# Reading an antibody interface on the Streptomyces S1 motif domain-containing protein

The target is the S1 motif domain-containing protein from Streptomyces, numbered sequentially: MRDAWTALKQEFPFGSEVTGTVDRVAPFGIFISIDGGRPGSAFADVAGMHHGGTDGSLVMWPEVGDPVTGVVVDHTDGHEQLKLHLR

The starting antibody Fv, with heavy chain (HC) and light chain (LC) each numbered sequentially: VH: QVQLVQSGAEVRKPGASTKVSCKASGYTFIISFFHWVRQAPGQGLEWMGIINVNPGVTTYAQKLQGRVTMTRDTSTSTVYMELSSLRSEDTAVYYCARYDVDPDDGTKPSYYWGQGTLVTVSS VL: QSVLTQPSSVSGTPGQRVTISCSGSSSLNGDVEFNWYQQLPGTAPKLLIYGNNNRPSGVPDRFSGSKSGTSASLAISGLQSEDEADYYCAATDIIDTTVVFGGGTKLTVL

Modelled complex:
């Protein structure tokens, strides 16, 4: 039986675009569910949510259930998660 | 200059609650996290939890789940830690520690610690 | 069972280099980041090292940190009498949003 984490990394190499749904909001970032992964199989940290951003005094985080799109910047093997920078 | 000023020392009876405040002055417009860390007399540091001030999301140490609540008041730049069902083992100095991250330069965080608040739990 | 193990004490003489180890248990995730804190007697802790090996502004370059797997090390070169303090490592799992402290190491400058 194929290892799901290995398959996920092969489908989403560094630089690839992935779309998902916000699963959970946490202090350092958000968990994102994507097709082909378990719930919360992707993560965007605070820096990755503000990447390239226009200066705004109010930063609005996505909410649980919101669609998001991001670019894979890392594979975190310890958590078996894609690390994303959101667009 | 960033400063964190905590509320004064408290004496509480077992079973009561305590609410410690931590007021920040100075820089408040970047991503800010507040950790709460306690230190029992003669012992090491123990992490209690964290609040990200915007959007107000928290995570608590598993040992303290159900007894600790962290909140903030953005209008006064103040964060709070409330610990309920106090026991003698909760006697400690309680520190708030602010961690700021510049979203455009995430490699240069700033860290600040409050002066500490002694909470004594005695019958 | 401690998640992070530090020696209870280390000592050195002025001018020497000392290291303080911080060993993670097998339960510690390899993706954690280590911080180091200095605590002078009667004072709040002060950050020395963040993100495994970075110094905040105002910390001299004689303090350095490193990470190997789930373990971390703090090195202090050119040891000075004012370095006598307690030192704590902490591991942060950014994804699980958890922090754990080591038990602390008392550094004595002989």
């Amino acid at each position: 039986m194929r290892d799901a984490w290995t398959a996920l990394k092969q489908e989403f190499p560094f630089g690839s675009e992935v779309t998902g749904t916000v699963d959970r909001v946490a202090p350092f970032g958000i968990f994102i569910s994507i097709d082909g992964g378990r719930p919360g199989s992707a993560f965007a940290d605070v820096a990755g949510m503000h990447h390239g951003g226009t200066d705004g005094s109010l930063v609005m985080w996505p909410e649980v259930g919101d669609p998001v799109t991001g670019v894979v910047v890392d594979h975190t093997d310890g958590h078996e998660q894609l690390k994303l920078h959101l667009r | 200059q960033v400063q964190l000023v905590q509320s004064g020392a408290e004496v509480r009876k077992p079973g009561a609650s305590t609410k410690v405040s931590c007021k920040a002055s100075g820089y408040t417009f970047i991503i800010s996290f507040f950790h709460w860390v306690r230190q029992a007399p003669g012992q090491g540091l123990e992490w209690m939890g964290i609040i990200n001030v915007n959007p107000g999301v928290t995570t608590y140490a598993q040992k303290l789940q159900g007894r600790v609540t962290m909140t903030r008041d953005t209008s006064t730049s103040t964060v709070y830690m409330e610990l309920s069902s106090l026991r003698s083992e909760d006697t400690a100095v309680y520190y708030c520690a602010r961690y700021d991250v510049d979203p455009d330069d995430g490699t240069k965080p700033s860290y600040y610690w409050g002066q500490g608040t002694l909470v004594t739990v005695s019958s | 069972q401690s998640v992070l193990t530090q020696p209870s004490s280390v000592s050195g003489t002025p001018g020497q280099r000392v290291t303080i180890s911080c060993s993670g248990s097998s339960s510690l995730n390899g993706d954690v980041e280590f911080n180091w804190y200095q605590q002078l007697p009667g004072t709040a802790p002060k950050l020395l090292i963040y993100g495994n090996n970075n110094r905040p502004s105002g910390v001299p370059d004689r303090f350095s940190g490193s990470k190997s797997g789930t373990s971390a090390s703090l090195a202090i070169s050119g040891l000075q009498s004012e370095d006598e303090a307690d030192y704590y490592c902490a591991a942060t799992d950014i994804i699980d949003t958890t922090v754990v402290f080591g038990g602390g190491t008392k550094l004595t400058v002989l």

Everything that follows, structures and outcomes alike, is computed rather than measured: a model predicts each complex, and its own scoring of the interface stands in for binding.

## The light-chain loops and their neighbors

Problem: The first variant carries four edits: S110T and Y111F in CDR-H3 of HC, N29S in CDR-L1 of LC, and T92L in CDR-L3 of LC. What happens to predicted binding when all four arrive together?

Solution: S110T, Y111F, N29S and T92L together leave predicted affinity about where it was, so the incumbent remains the starting design. HC positions 110 and 111 have no steady contact with the target before or after. On LC, N29 hydrogen-bonds to the backbone of target G78 and rests against G78 and H79, while S29 only grazes them. T92 sits against target F28, and L92 loses that contact. The contacts alone don't explain why these losses carry no predicted cost.

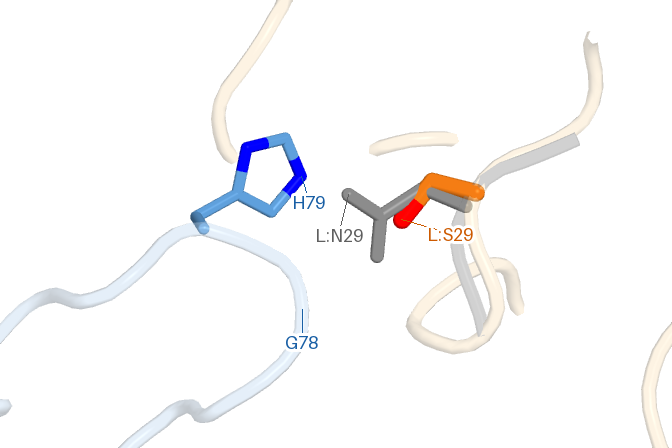
Close-up of LC N29S beside target G78 and H79, with the old side chain in gray, the new one in orange and the target's residues in blue. Only one of the repeated predictions is pictured each time, with dashes for its possible hydrogen bonds; the text goes by what most predictions agree on, which may be fewer bonds.

Problem: Now take I31F in CDR-H1 and Y99K in CDR-H3 on HC, with N29F in CDR-L1 and T97D in CDR-L3 on LC. Does the incumbent gain from larger rings at two positions and charges at two others?

Solution: With I31F, Y99K, N29F and T97D, the variant ranks worse, and none of the four is kept. In the incumbent, HC I31 lies against target V46 and H50, HC Y99 grazes F28, LC N29 holds G78 and H79, and LC T97 rests against P27 and F28. The model can't place the variant reliably, so its new contacts can't be read. Bringing charge toward nonpolar P27 and F28 may be part of the trouble, but nothing here separates the four edits.

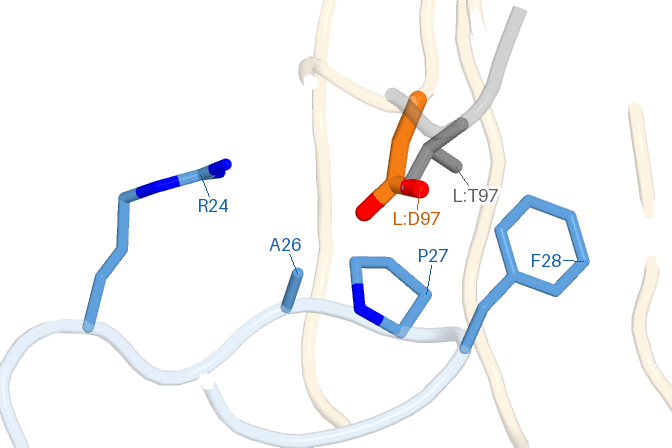
Close-up of LC T97D with target R24, A26, P27 and F28.

## CDR-H2 and the P27–F28 patch

Problem: HC N54 sits in CDR-H2. What does a single edit to histidine, N54H, do?

Solution: N54H is predicted to leave binding essentially unchanged, and the incumbent keeps its asparagine. N54 only brushes target V59 and W61, whereas H54 settles against L58. Elsewhere, LC D31 gives up a hydrogen bond to the backbone of target H79. The larger histidine ring finds a new neighbor, and that gain may simply offset the loss on the other chain.

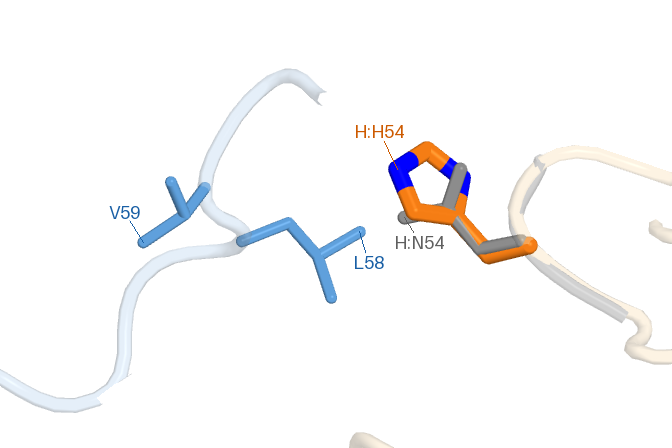
Close-up of HC N54H with target L58 and V59.

Problem: Four edits come together here: F33I in CDR-H1 and I50V in CDR-H2 on HC, with I94L and T97I in CDR-L3 on LC. Can one set of nonpolar side chains stand in for another?

Solution: F33I, I50V, I94L and T97I together rank about level with the incumbent, which stays as it is. HC F33 touches target F28 and V46, while I33 keeps only F28. V50 holds the same P27 and F28 as I50 did. On LC, L94 keeps F28 but drops F43, and I97 adds A26 to P27 and F28. Elsewhere, HC H35 reaches F28 and HC P103 leaves H50. All four new side chains are nonpolar, which probably suits this greasy patch, though the set can't show what each edit does alone.

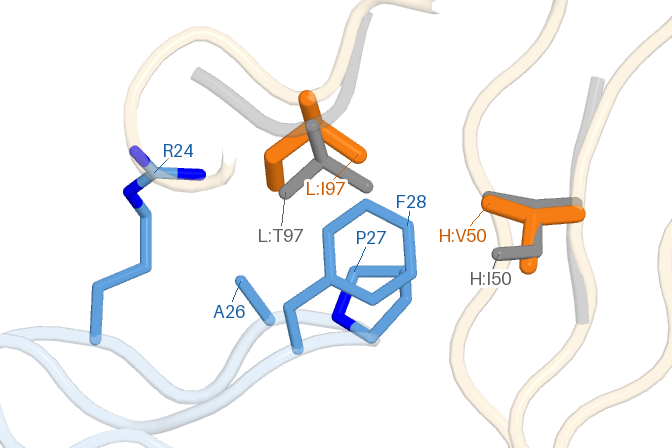
Close-up of LC T97I and HC I50V with target R24, A26, P27 and F28.

## CDR-L3 and the G78–H79 end

Problem: LC I95 lies in CDR-L3. What if I95G removes its side chain altogether?

Solution: I95G brings no clear change in predicted affinity, and the incumbent retains I95. That isoleucine rests against target F31, F43, T76, H79 and Q81, while G95 merely skims F31, F43 and H79. Losing so much nonpolar contact would ordinarily be expected to cost something, and the contacts don't say why it doesn't here.

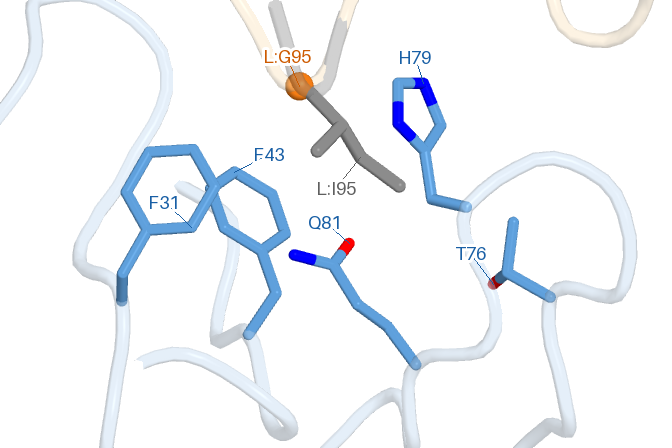
Close-up of LC I95G with target F31, F43, T76, H79 and Q81.

Problem: The next variant combines I31G and F33Y in CDR-H1 with N54D in CDR-H2, all on HC, and D93L in CDR-L3 of LC. How does the incumbent fare with all four?

Solution: Together, I31G, F33Y, N54D and D93L are predicted to weaken binding by a large margin, and all are dropped. In the incumbent, HC I31 meets target V46 and H50, HC F33 meets F28 and V46, and HC N54 grazes V59 and W61. LC D93 hydrogen-bonds to H79 and lies against it. The variant has no trustworthy placement. Leucine's side chain can't make the hydrogen bond that D93 makes, which may contribute, but the blame can't be divided among the edits.

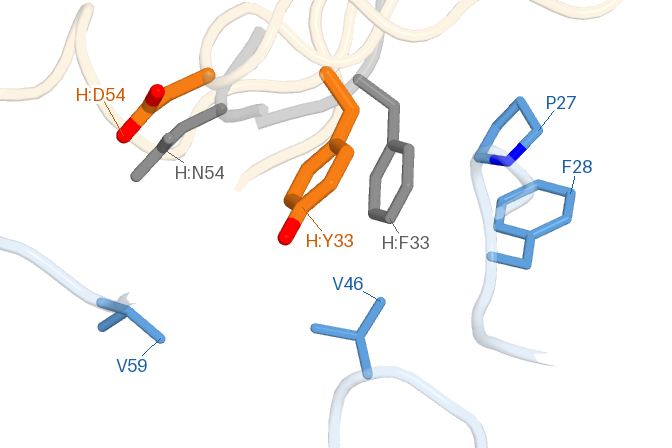
Close-up of HC F33Y and N54D, with the variant laid onto the earlier design's pose, beside target P27, F28, V46 and V59.

Problem: Return to LC position 29 in CDR-L1, this time with one edit, N29H. What does histidine do where asparagine was?

Solution: N29H is predicted to strengthen binding, and the variant becomes the incumbent. H29 keeps what N29 had, a hydrogen bond to the backbone of target G78 and contact with G78 and H79, and adds a hydrogen bond to H79. Around it, LC D31 exchanges its bonds to the backbones of G78 and H79 for one to H79, LC D96 also bonds to H79, and LC D93 keeps its bond there but no longer lies against it. Histidine is larger than asparagine yet still polar, which likely helps it do both jobs.

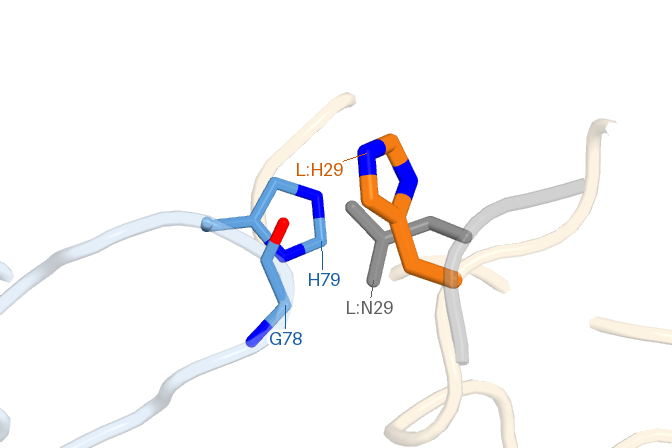
Close-up of LC N29H with target G78 and H79.

## The two sides of P27

Problem: HC V57 sits in CDR-H2. Does the slightly longer leucine of V57L serve as well?

Solution: V57L ranks far worse than the incumbent, which keeps its valine. V57 lies against target V25, A26 and P27. With leucine there, the model no longer settles on a dependable placement, so no new contacts can be read. Both side chains are nonpolar, so size is the likelier problem: there may be no room for the extra bulk.

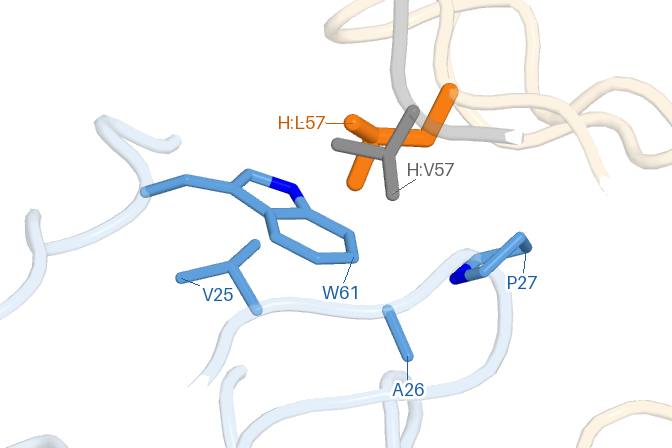
Close-up of HC V57L with target V25, A26, P27 and W61.

Problem: What does T97S, a small trim in CDR-L3 of LC, do to the incumbent?

Solution: A predicted gain follows T97S, and the new incumbent carries it along with N29H. S97 stays against target P27 and F28, as T97 did, and adds a hydrogen bond to the backbone of F28. Both residues have a hydroxyl group, but serine is smaller, which perhaps lets it approach the backbone more freely.

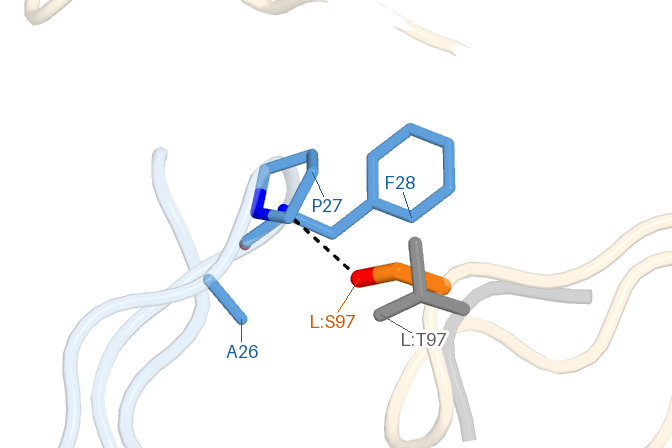
Close-up of LC T97S with target A26, P27 and F28.

## CDR-H1 and the outer edge of CDR-L3

Problem: Four edits are made at once: T28N and I31N in CDR-H1 and P109G in CDR-H3, all on HC, plus I95V in CDR-L3 of LC. Where does this leave the incumbent?

Solution: With T28N, I31N, P109G and I95V, predicted affinity increases, and all four join the incumbent. HC T28 had no steady contact, but N28 hydrogen-bonds to the backbone of target G53 and rests against G56. HC I31 only grazed S57, while N31 bonds to the backbones of G53 and S57. HC position 109 touches nothing before or after. LC V95 keeps F31, F43 and H79 but gives up T76 and Q81. Elsewhere on HC, I30 meets L58, N54 bonds to the backbone of V59, and Y99 meets F28. Asparagine's polar side chain plausibly suits exposed backbone, but the gain belongs to the set.

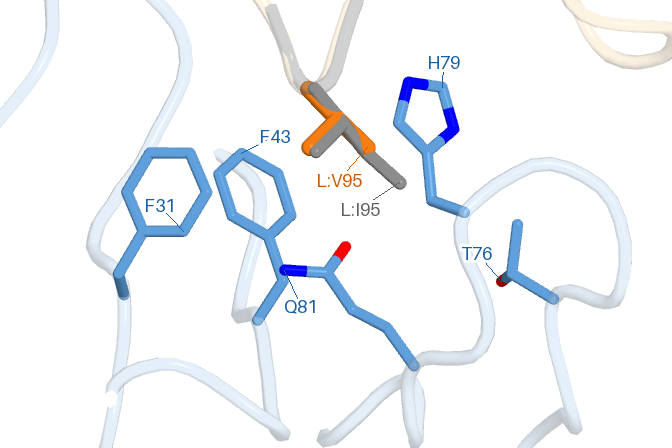
Close-up of LC I95V with target F31, F43, T76, H79 and Q81.

Problem: LC I94 is a nonpolar residue in CDR-L3. What does a negative charge do there, in I94E?

Solution: I94E is predicted to weaken binding, so the isoleucine stays. I94 rests against target F28. E94 touches F28, F43 and D45 and forms a salt bridge with K83, yet its charge also lies close to the like charge of D45. Around it, LC H29 regains a bond to the backbone of G78 but loses the one to H79, LC D31 loses its bond to H79, LC D93 comes to rest against H79, and HC T107 leaves F28. Repulsion from D45 may outweigh the help from K83.

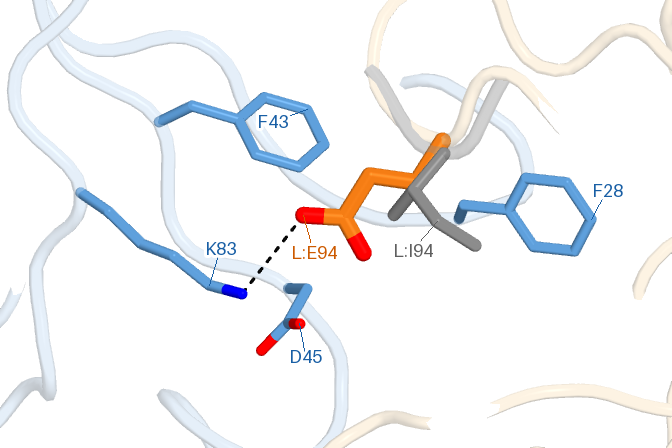
Close-up of LC I94E with target F28, F43, D45 and K83.

## The heavy-chain center

Problem: HC G106 sits in CDR-H3. Does a large aromatic side chain, G106Y, find a use?

Solution: G106Y leaves the predicted ranking about even, and the incumbent keeps glycine. Neither G106 nor Y106 has a steady contact with the target. Other HC contacts slip away: F33 leaves target P27, and Y99 and T107 both leave F28. The contacts don't explain why those losses go unpunished.

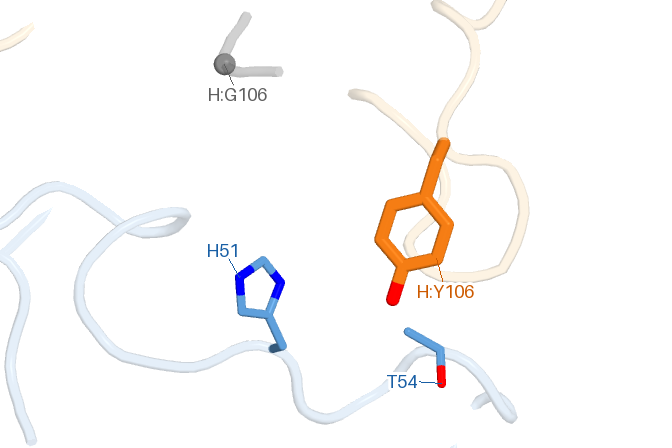
Close-up of HC G106Y, with the old binder laid onto the new pose, beside target H51 and T54.

Problem: CDR-H2 of HC takes four edits in one variant: I50Q, P55A, V57S and T58A. Can the loop work with smaller or more polar side chains?

Solution: For I50Q, P55A, V57S and T58A together, there is a large predicted loss, and the incumbent's loop is left intact. There, I50 lies against target P27 and F28, P55 against W61, and V57 against V25, A26 and P27, while T58 barely meets P27. The model finds no dependable placement for the variant. The edits trim nonpolar surface facing a nonpolar patch, a likely reason for the drop, though no single edit can be held responsible.

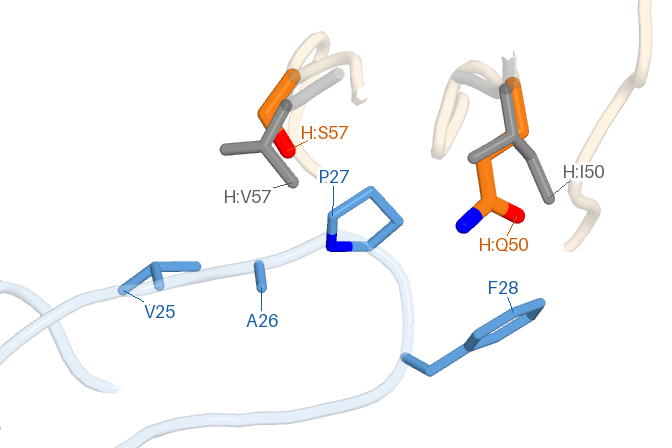
Close-up of HC V57S and I50Q, with the variant laid onto the earlier design's pose, beside target V25, A26, P27 and F28.

Problem: Is the aromatic ring of HC F33, in CDR-H1, needed, or will the leucine of F33L do?

Solution: F33L ranks about the same as the incumbent, which keeps its phenylalanine. F33 touches target P27, F28 and V46, and L33 holds on to P27 and F28 while losing V46. Leucine is still nonpolar, which may be most of what this spot asks for.

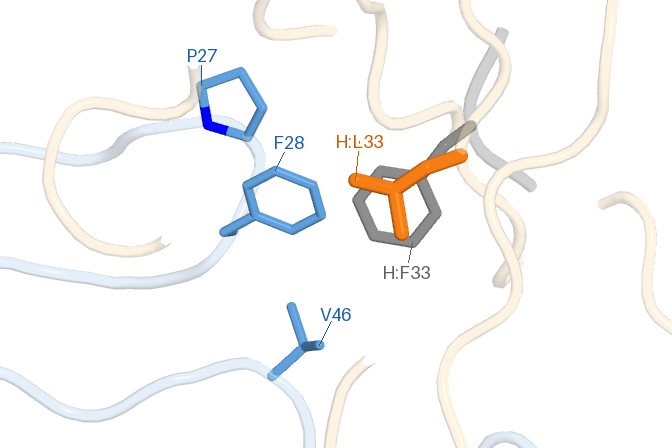
Close-up of HC F33L with target P27, F28 and V46.

Problem: HC N52 lies in CDR-H2. What if N52W puts the largest side chain of all there?

Solution: N52W is predicted to weaken binding severely, and the incumbent keeps N52. That asparagine hydrogen-bonds to the backbone of target P27 and rests against the same residue. W52 touches more, namely V25, A26, P27 and W61, but the hydrogen bond is gone. Other HC residues retreat as well: N54 from L58, P55 from W61, and T107 from F28. Tryptophan's bulk probably displaces its neighbors.

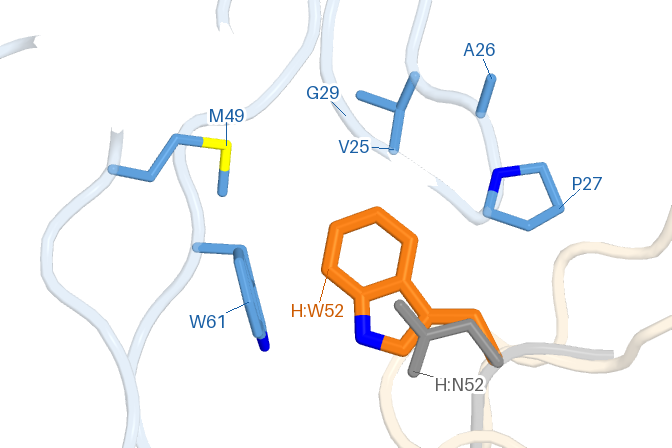
Close-up of HC N52W with target V25, A26, P27, G29, M49 and W61.

## The assembled interface

The overall best is the design carrying T28N, I31N and P109G on HC with N29H, I95V and T97S on LC. It ranks far better than the start, and the model is moderately confident in its interface.

The final design, HC and LC: VH: QVQLVQSGAEVRKPGASTKVSCKASGYNFINSFFHWVRQAPGQGLEWMGIINVNPGVTTYAQKLQGRVTMTRDTSTSTVYMELSSLRSEDTAVYYCARYDVDPDDGTKGSYYWGQGTLVTVSS VL: QSVLTQPSSVSGTPGQRVTISCSGSSSLHGDVEFNWYQQLPGTAPKLLIYGNNNRPSGVPDRFSGSKSGTSASLAISGLQSEDEADYYCAATDIVDSTVVFGGGTKLTVL

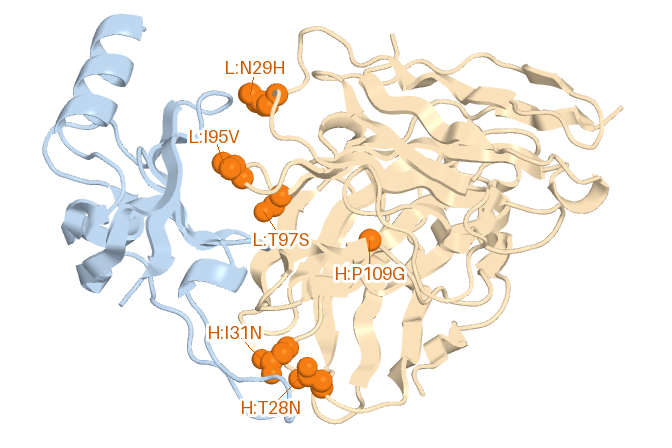
The whole final complex, with the target in pale blue, the binder in pale orange, and the side chains that differ from the start as orange spheres.

## What this target wants from a binder

The predictions favor a nonpolar center around target P27 and F28. HC I50 and V57 in CDR-H2 and F33 in CDR-H1 supply it. Position 33 accepts leucine with little predicted change. Position 57 is stricter: leucine alone is costly, and serine appears only within a failing group. HC N52 is best left as a modest polar residue that bonds to the P27 backbone, since tryptophan there fares very badly.

At the edges, the predictions favor polar side chains that can hydrogen-bond. LC H29 suits G78 and H79, and LC S97 suits the F28 backbone; each brings a predicted gain on its own. HC N28 and N31 reach the backbones of G53 and S57, but their benefit is shared with two other edits. LC D93 bonds to H79, and its replacement by leucine is seen only in a failing group.

LC position 95 looks forgiving, since even glycine holds level. LC position 94 is better kept nonpolar, because glutamate puts a negative charge near D45. Above all, the predictions advise against extra bulk at HC 52 and 57, and they give reason for caution about trimming several nonpolar CDR-H2 residues at once.